# A nanobody against the helices of a DUF1127 protein

A phenylalanine lay midway along one helical face of our target, a DUF1127 family protein from Rhodobacterales, offering its ring to a nanobody. Every structure and binding outcome here came from computation, and none was measured.

Target: MIFANILPAHPLQGLRARIQQAKANNAEFHAKKAIYDRTFNQLSAMSNRDLADIGIRSSDIESIAAQAVEMH

Starting nanobody: EVQVVESGGGLVQPGGSLRLSCAASGFTFSFSSFNVGWYRQAPGNQHERVAIINDQGTTFYPDSVKGRFTISRDNAKNTGYLQMNSLKSEDTAVYYCATRGFTPYSFGKSYWGQGTQVTVSS

In silico complex, binder last:
């Protein structure tokens, strides 16, 4: 039995779905990285005194930036 | 396994200089994608940031070290550096290097070294 002319729509849908998921994952990564980088750079530009005044330890800049990603 | 190892600490006179190194290995992504920070802790105190260099090469310093300390990086060697000049007794502490970045598989994981002692004493 030969199906040379037939391309079932469902096999190509699986491939198309995987490509769309990869694009979505990449977009999500870059959006999260942008939030992280903005937060990290903003906190890094503050003095240690200014950080302490708002309750942030200067050793916690990285983890605070990571938490900002999760709030979005 | 990612590892971060500090070196270059020691005993130095006031006014002297030291250069600290922060060797990183085991990254699945390029070292250039990570921010590098130097932190210090004296007995009884919390960690204090003393320098940061981001993945674009922008540097940040608190006033306590500005003009005396210079952070740099050599991405080809997976290494960060802290040049410490005009050292004062107040600079006596254990110095830690930390790296942090994003990869497609994790968000902002931090890697800290075990520290290197810097002692400024006459």
């Amino acid at each position: 039995m030969i199906f040379a002319n037939i391309l079932p729509a469902h096999p190509l849908q699986g491939l198309r779905a995987r490509i769309q998921q990869a694009k979505a994952n990449n977009a999500e990564f870059h959006a999260k990285k942008a939030i992280y980088d903005r937060t990290f750079n903003q906190l890094s530009a503050m003095s240690n005194r200014d950080l302490a005044d708002i309750g942030i330890r200067s050793s916690d800049i990285e983890s605070i930036a990571a938490q900002a990603v999760e709030m979005h | 396994e990612v590892q971060v190892v500090e070196s270059g600490g020691g005993l130095v006179q006031p006014g002297g200089s030291l250069r600290l190194s922060c060797a990183a290995s085991g990254f699945t992504f390029s070292f250039s994608s990570f921010n590098v920070g130097w932190y210090r802790q004296a007995p009884g105190n919390q960690h204090e940031r003393v320098a940061i260099i981001n993945d674009q090469g922008t540097t940040f310093y608190p006033d306590s070290v500005k003009g005396r300390f210079t952070i740099s990086r050599d991405n080809a060697k997976n290494t960060g550096y802290l040049q410490m000049n005009s050292l004062k007794s107040e600079d006596t502490a254990v110095y830690y290097c930390a790296t942090r970045g994003f990869t497609p598989y994790s968000f902002g994981k931090s890697y800290w070294g075990q520290g290197t002692q810097v002692t400024v004493s006459s």

That ring, target F40, met binder N35 and I52. The binder's CDR3 loop covered target F29, K32, K33 and Y36, while its framework R49 hydrogen-bonded around target N48. Numbering ran sequentially along each chain, and a script chose the edits, all in the binder.

## The CDR loops along the helix

For S to D at position 30, F to H at 60 and Y to R at 105, predicted binding was lower. Only binder F60 had made steady contact, against target S44 and A45. The mutant could not be placed reliably, leaving the cause open.

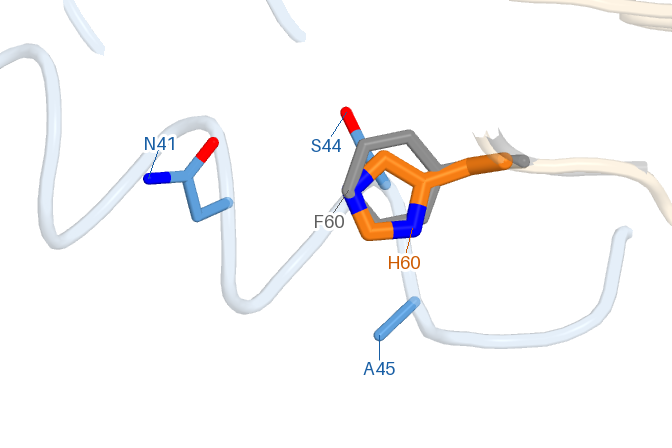
F to H at position 60, old side chain gray and new orange, with target N41, S44 and A45 in blue. The close-ups each come from a single predicted structure, whose polar contacts are dashed; the description keeps to bonds found in a majority of the models.

On the next prediction, N to V at position 54, D to K at 55 and R to F at 100 would weaken binding. No dependable pose emerged, but valine could not keep binder N54's hydrogen bond to target N41, nor lysine the salt bridge to target K33.

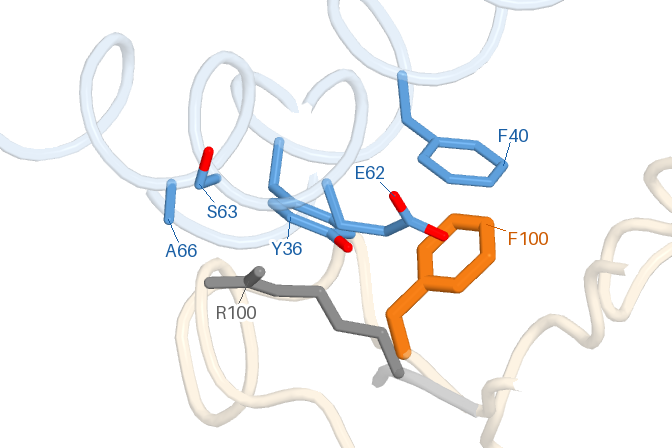
R to F at position 100, overlaid on the earlier pose, with target Y36 and E62.

As for N to D at position 35, N to W at 54 and R to K at 100, computed binding went down. The new geometry was uncertain, though a charge beside target F40, where neutral asparagine had rested, may have been costly.

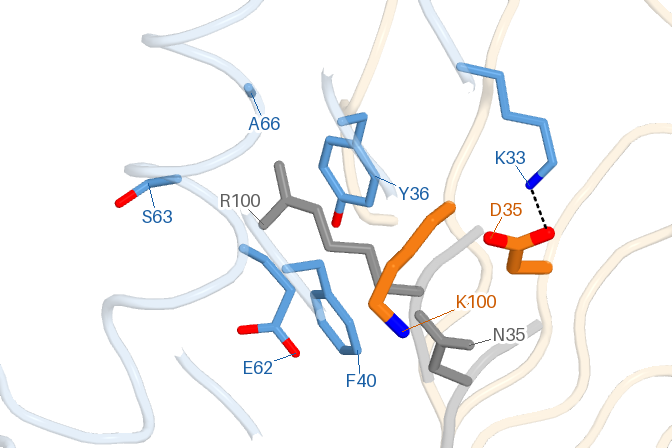
R to K at position 100 and N to D at 35, with target Y36, F40 and E62.

With N to I at position 35 and F to W at 102, predicted affinity fell. Binder F102 had nestled among target F29, K32, K33, Y36 and V69. Tryptophan perhaps crowded that space, though no trustworthy pose showed it.

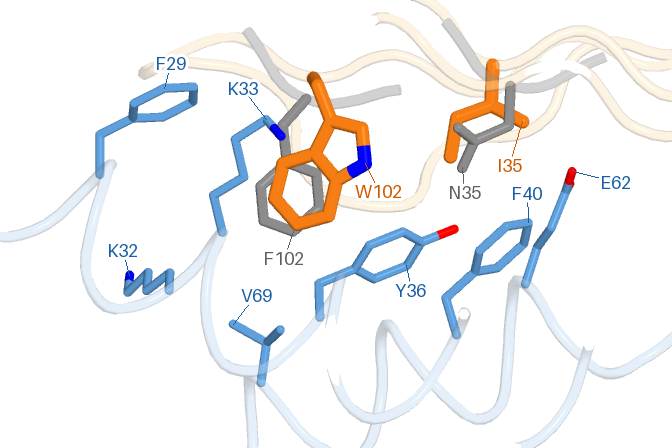
F to W at position 102 and N to I at 35, with target F29, Y36 and F40.

Expected affinity improved for F to A at position 34, F to Y at 60 and F to E at 107, and this mutant replaced the start as the running best. Tyrosine kept the packing against target S44 and A45, and position 34 still made no steady contact. Position 107 left target K32 to graze target E70, while binder H47 lost target S59. These contacts did not explain the gain.

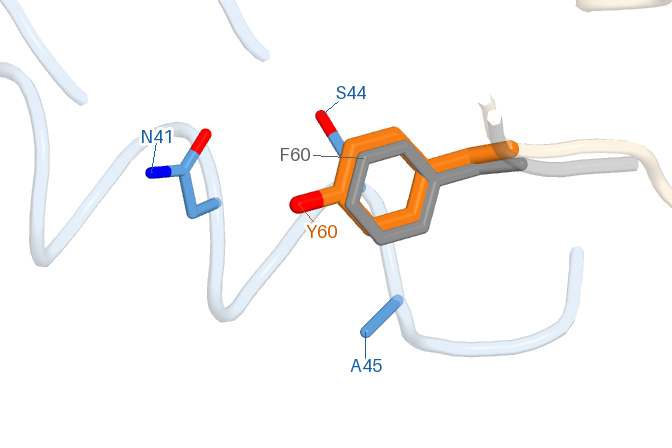
F to Y at position 60, with target N41, S44 and A45.

## Around target E62 and S44

For R to K at position 100, P to V at 104 and S to Y at 110, predicted binding was far lower. Binder R100 had lain against target Y36 and E62, and binder P104 against target F29. Arginine's flat tip or proline's rigidity may have mattered, but the pose was unresolved.

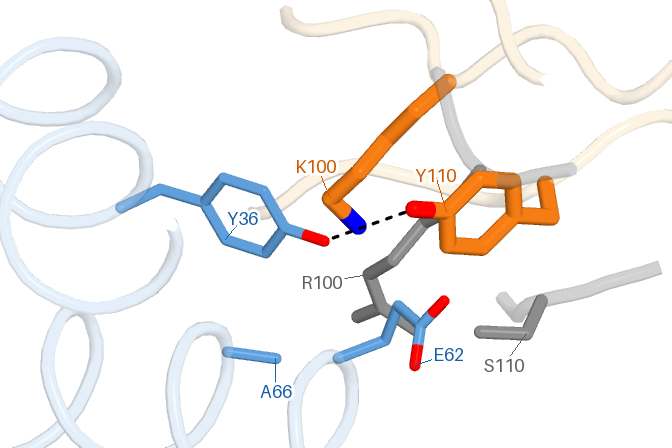
R to K at position 100 and S to Y at 110, with target Y36 and E62.

As modelled, T to R at position 58 and Y to H at 60 would make binding weaker. Threonine had lacked a steady partner, whereas tyrosine had covered target S44 and A45. Without a reliable pose, the cause stayed unclear.

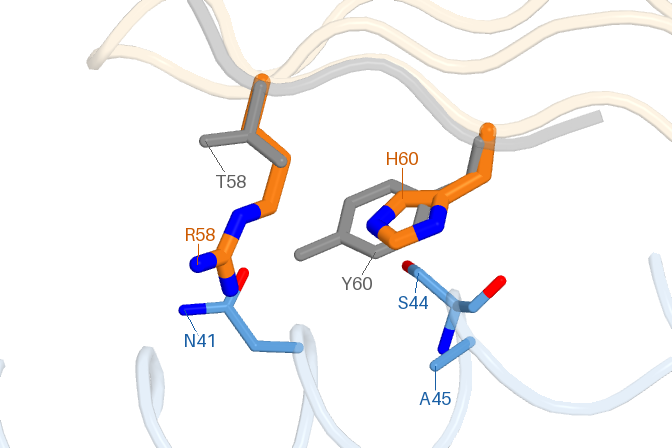
Y to H at position 60 and T to R at 58, with target N41, S44 and A45.

Next came Y to W at position 60, A to G at 98 and R to K at 100: computed binding dropped sharply. Packing against target S44, Y36 and E62 may have suffered, and glycine might have loosened CDR3's base, but the placement was doubtful.

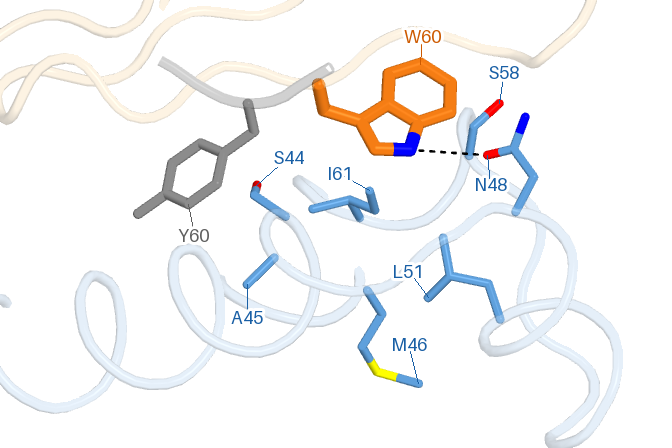
Y to W at position 60, with target S44, A45 and N48.

With S to D at position 30 and Y to H at 60, predicted affinity fell. Only the tyrosine had touched the target steadily, at S44 and A45. No clear pose formed, and neither edit could be blamed alone.

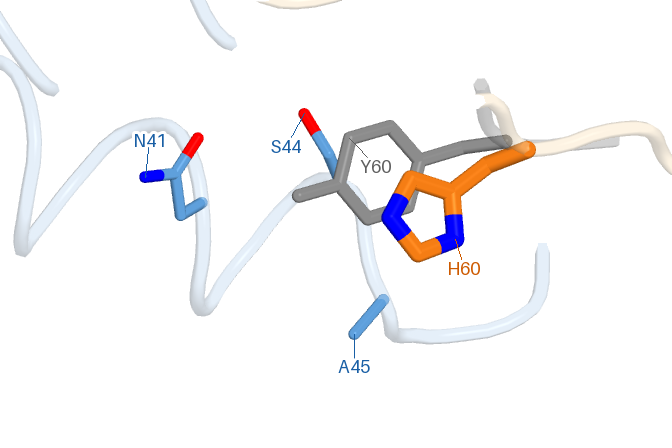
Y to H at position 60, with target N41, S44 and A45.

## Around target D37 and F29

Modelled affinity improved for D to Y at position 55, T to Y at 103 and E to F at 107, giving a new running best. Binder D55 had formed a salt bridge with target K33 but sat near the like-charged target D37. Tyrosine instead packed against that aspartate and hydrogen-bonded to it, plausibly relieving repulsion. Restored binder F107 met target A66 and V69, so hydrophobic packing may also have helped. Position 103 still only brushed target F29.

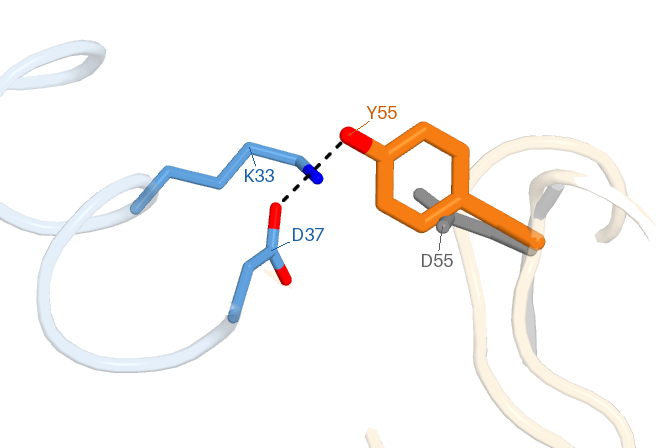
D to Y at position 55, with target K33 and D37.

For Y to F at position 60, F to I at 102 and P to I at 104, predicted binding was lower. Position 60 added target N41 to its contacts, but position 102 traded target K33 for Y36, and position 104 lost target F29. A poorer CDR3 fit seemed plausible.

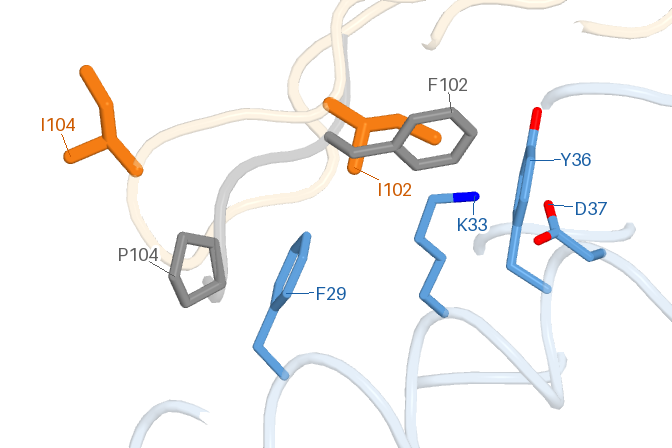
F to I at position 102 and P to I at 104, with target F29, K33 and Y36.

By prediction, N to L at position 35, Y to S at 60 and P to F at 104 would make binding much weaker. The mutant found no convincing pose. Serine was perhaps too small to cover target S44 and A45, although the partners of target F40 and F29 changed too.

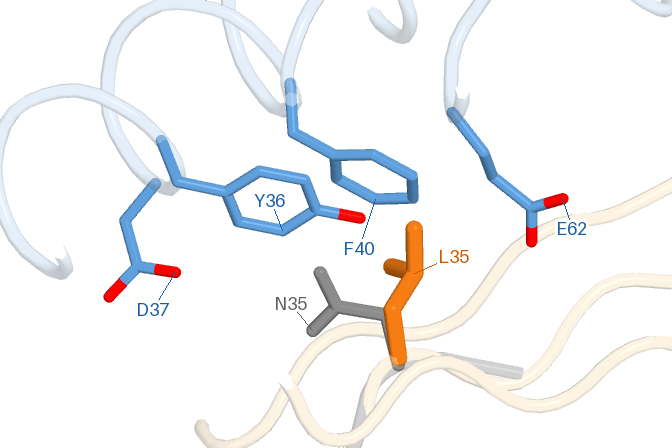
N to L at position 35, overlaid on the earlier pose, with target Y36 and F40.

As for Y to H at position 60 and Y to T at 103, computed binding went up, and this became the running best. Histidine kept the packing against target S44 and A45 and added a hydrogen bond to that serine's backbone. Threonine only grazed target F29. Elsewhere, binder R100 gained a salt bridge to target E62 and binder S33 a backbone hydrogen bond to target K33, while binder Y55 lost its hydrogen bond. Histidine here had accompanied earlier losses, so its value probably depended on the surrounding sequence.

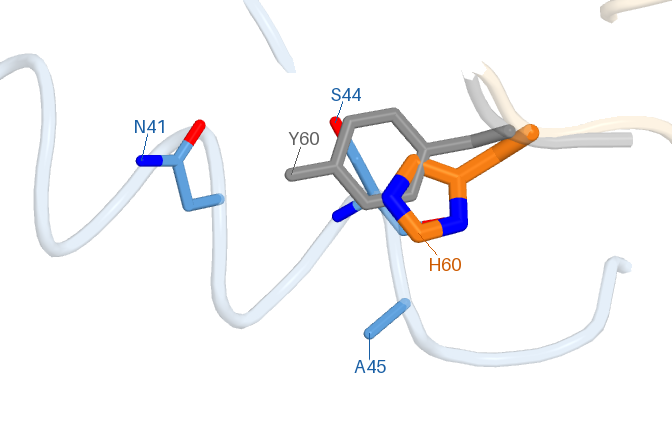
Y to H at position 60, with target N41, S44 and A45.

## The aromatic face: target F29, Y36 and F40

With Y to D at position 55, F to I at 102 and S to N at 106, predicted affinity fell steeply. The pose was uncertain, but the edits likely revived repulsion with target D37, and they removed the ring that had met target F29 and Y36.

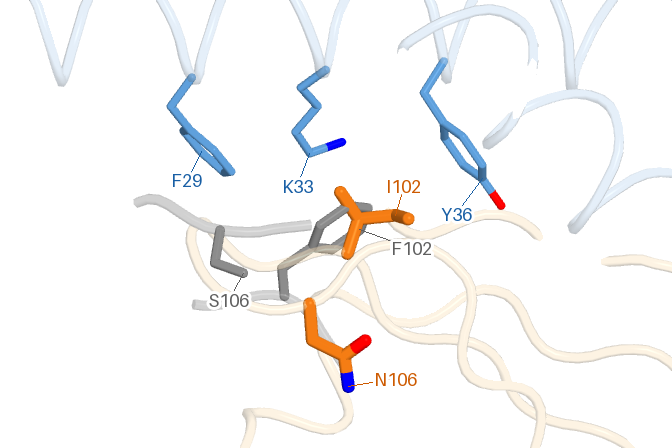
F to I at position 102 and S to N at 106, with target F29, K33 and Y36.

Expected affinity was badly compromised by N to I at position 35, Y to H at 55 and F to Q at 102. Polar glutamine may have poorly replaced phenylalanine against target F29 and Y36, though no reliable structure supported this.

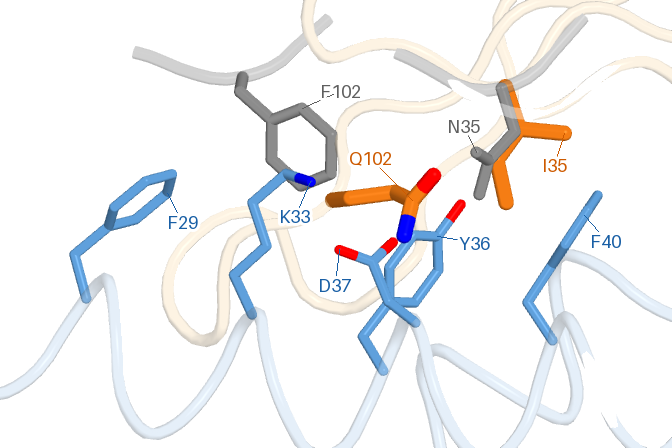
F to Q at position 102 and N to I at 35, overlaid on the earlier pose, with target F29, Y36 and F40.

For N to W at position 35 and Y to I at 55, predicted binding was far lower. Tryptophan kept target F40, reached target E62 and hydrogen-bonded to target Y36, while isoleucine still touched target D37. Yet binder H60 lost its hydrogen bond, and binder R49 its packing against target S58 and I61. The added bulk perhaps shifted the whole interface.

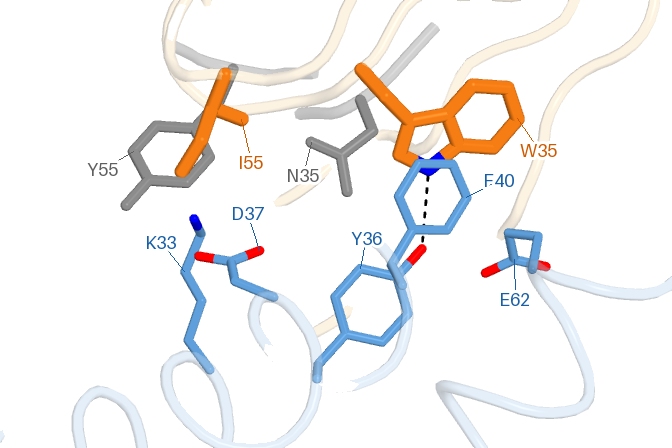
N to W at position 35 and Y to I at 55, with target Y36, D37 and F40.

As computed, Y to H at position 105, S to R at 106 and F to Y at 107 would greatly weaken binding. Binder Y105 had rested on target N25 and N26, and binder F107 among target F29, K32, K33, Y36 and V69. Burying a hydroxyl or bringing arginine near those lysines could have hurt, but the pose was unsettled.

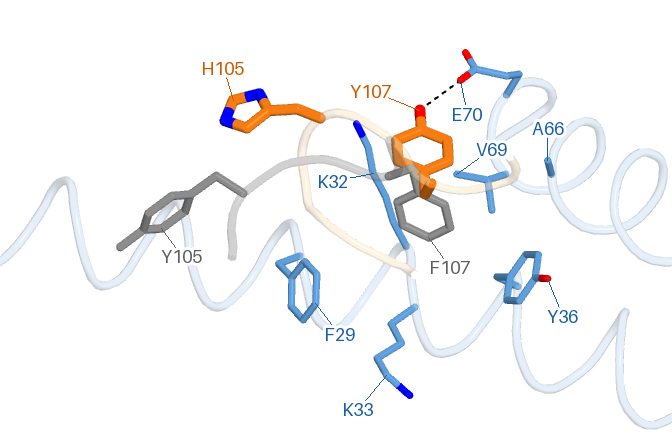
F to Y at position 107 and Y to H at 105, with target F29, K32, Y36 and V69.

Then came I to L at position 52 and T to S at 103: modelled binding plunged. Binder I52 had pressed against target F40 and S44, while the threonine merely skimmed target F29. Isoleucine's branching may have mattered, though the new contacts were unknown.

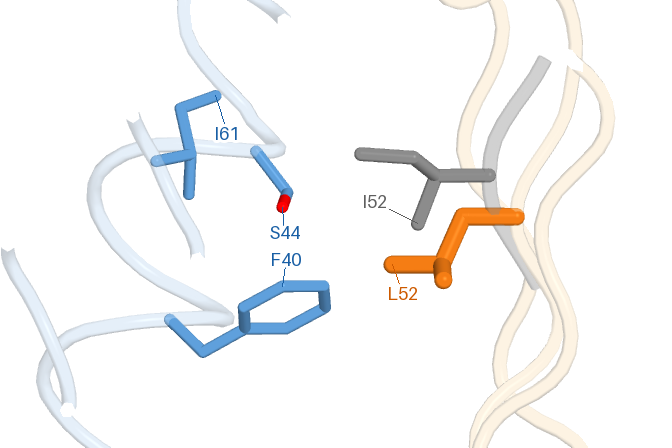
I to L at position 52, with target F40, S44 and I61.

With I to Y at position 52, R to L at 100 and F to I at 107, predicted affinity fell sharply. No credible pose remained. Leucine could not keep the salt bridge to target E62, and the other edits reshaped the partners of target F40 and Y36.

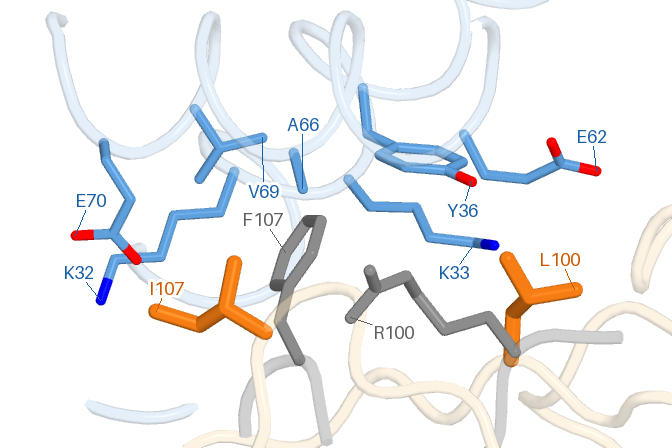
F to I at position 107 and R to L at 100, with target Y36, E62 and V69.

## The whole interface

The overall best was the mutant made by Y to H at position 60 and Y to T at 103. It differed from the start by A34, Y55 and H60, and was predicted to bind far better, with a moderately confident interface.

Final nanobody: EVQVVESGGGLVQPGGSLRLSCAASGFTFSFSSANVGWYRQAPGNQHERVAIINYQGTTHYPDSVKGRFTISRDNAKNTGYLQMNSLKSEDTAVYYCATRGFTPYSFGKSYWGQGTQVTVSS

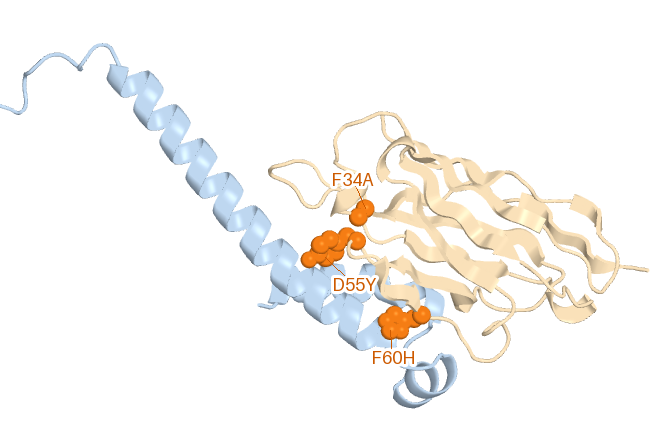
The final complex, target pale blue and binder pale orange, with side chains that differ from the start as orange spheres.

So what did this target want? The predictions favored phenylalanines at binder positions 102 and 107 against target F29 and Y36, and arginine at 100 opposite target E62. Against target F40, they favored compact asparagine at 35 and isoleucine at 52. They preferred neutral tyrosine at 55 beside target D37, and a ring at 60 over target S44 and A45, with histidine suiting the final context. Binder N54 and the unedited R49 supplied hydrogen bonds.

The predictions discouraged an acid at 55, extra bulk at 35, serine or tryptophan at 60, and replacements at 52, 100 or 102, even conservative ones. Because edits always came in groups, each of these preferences remained an inference.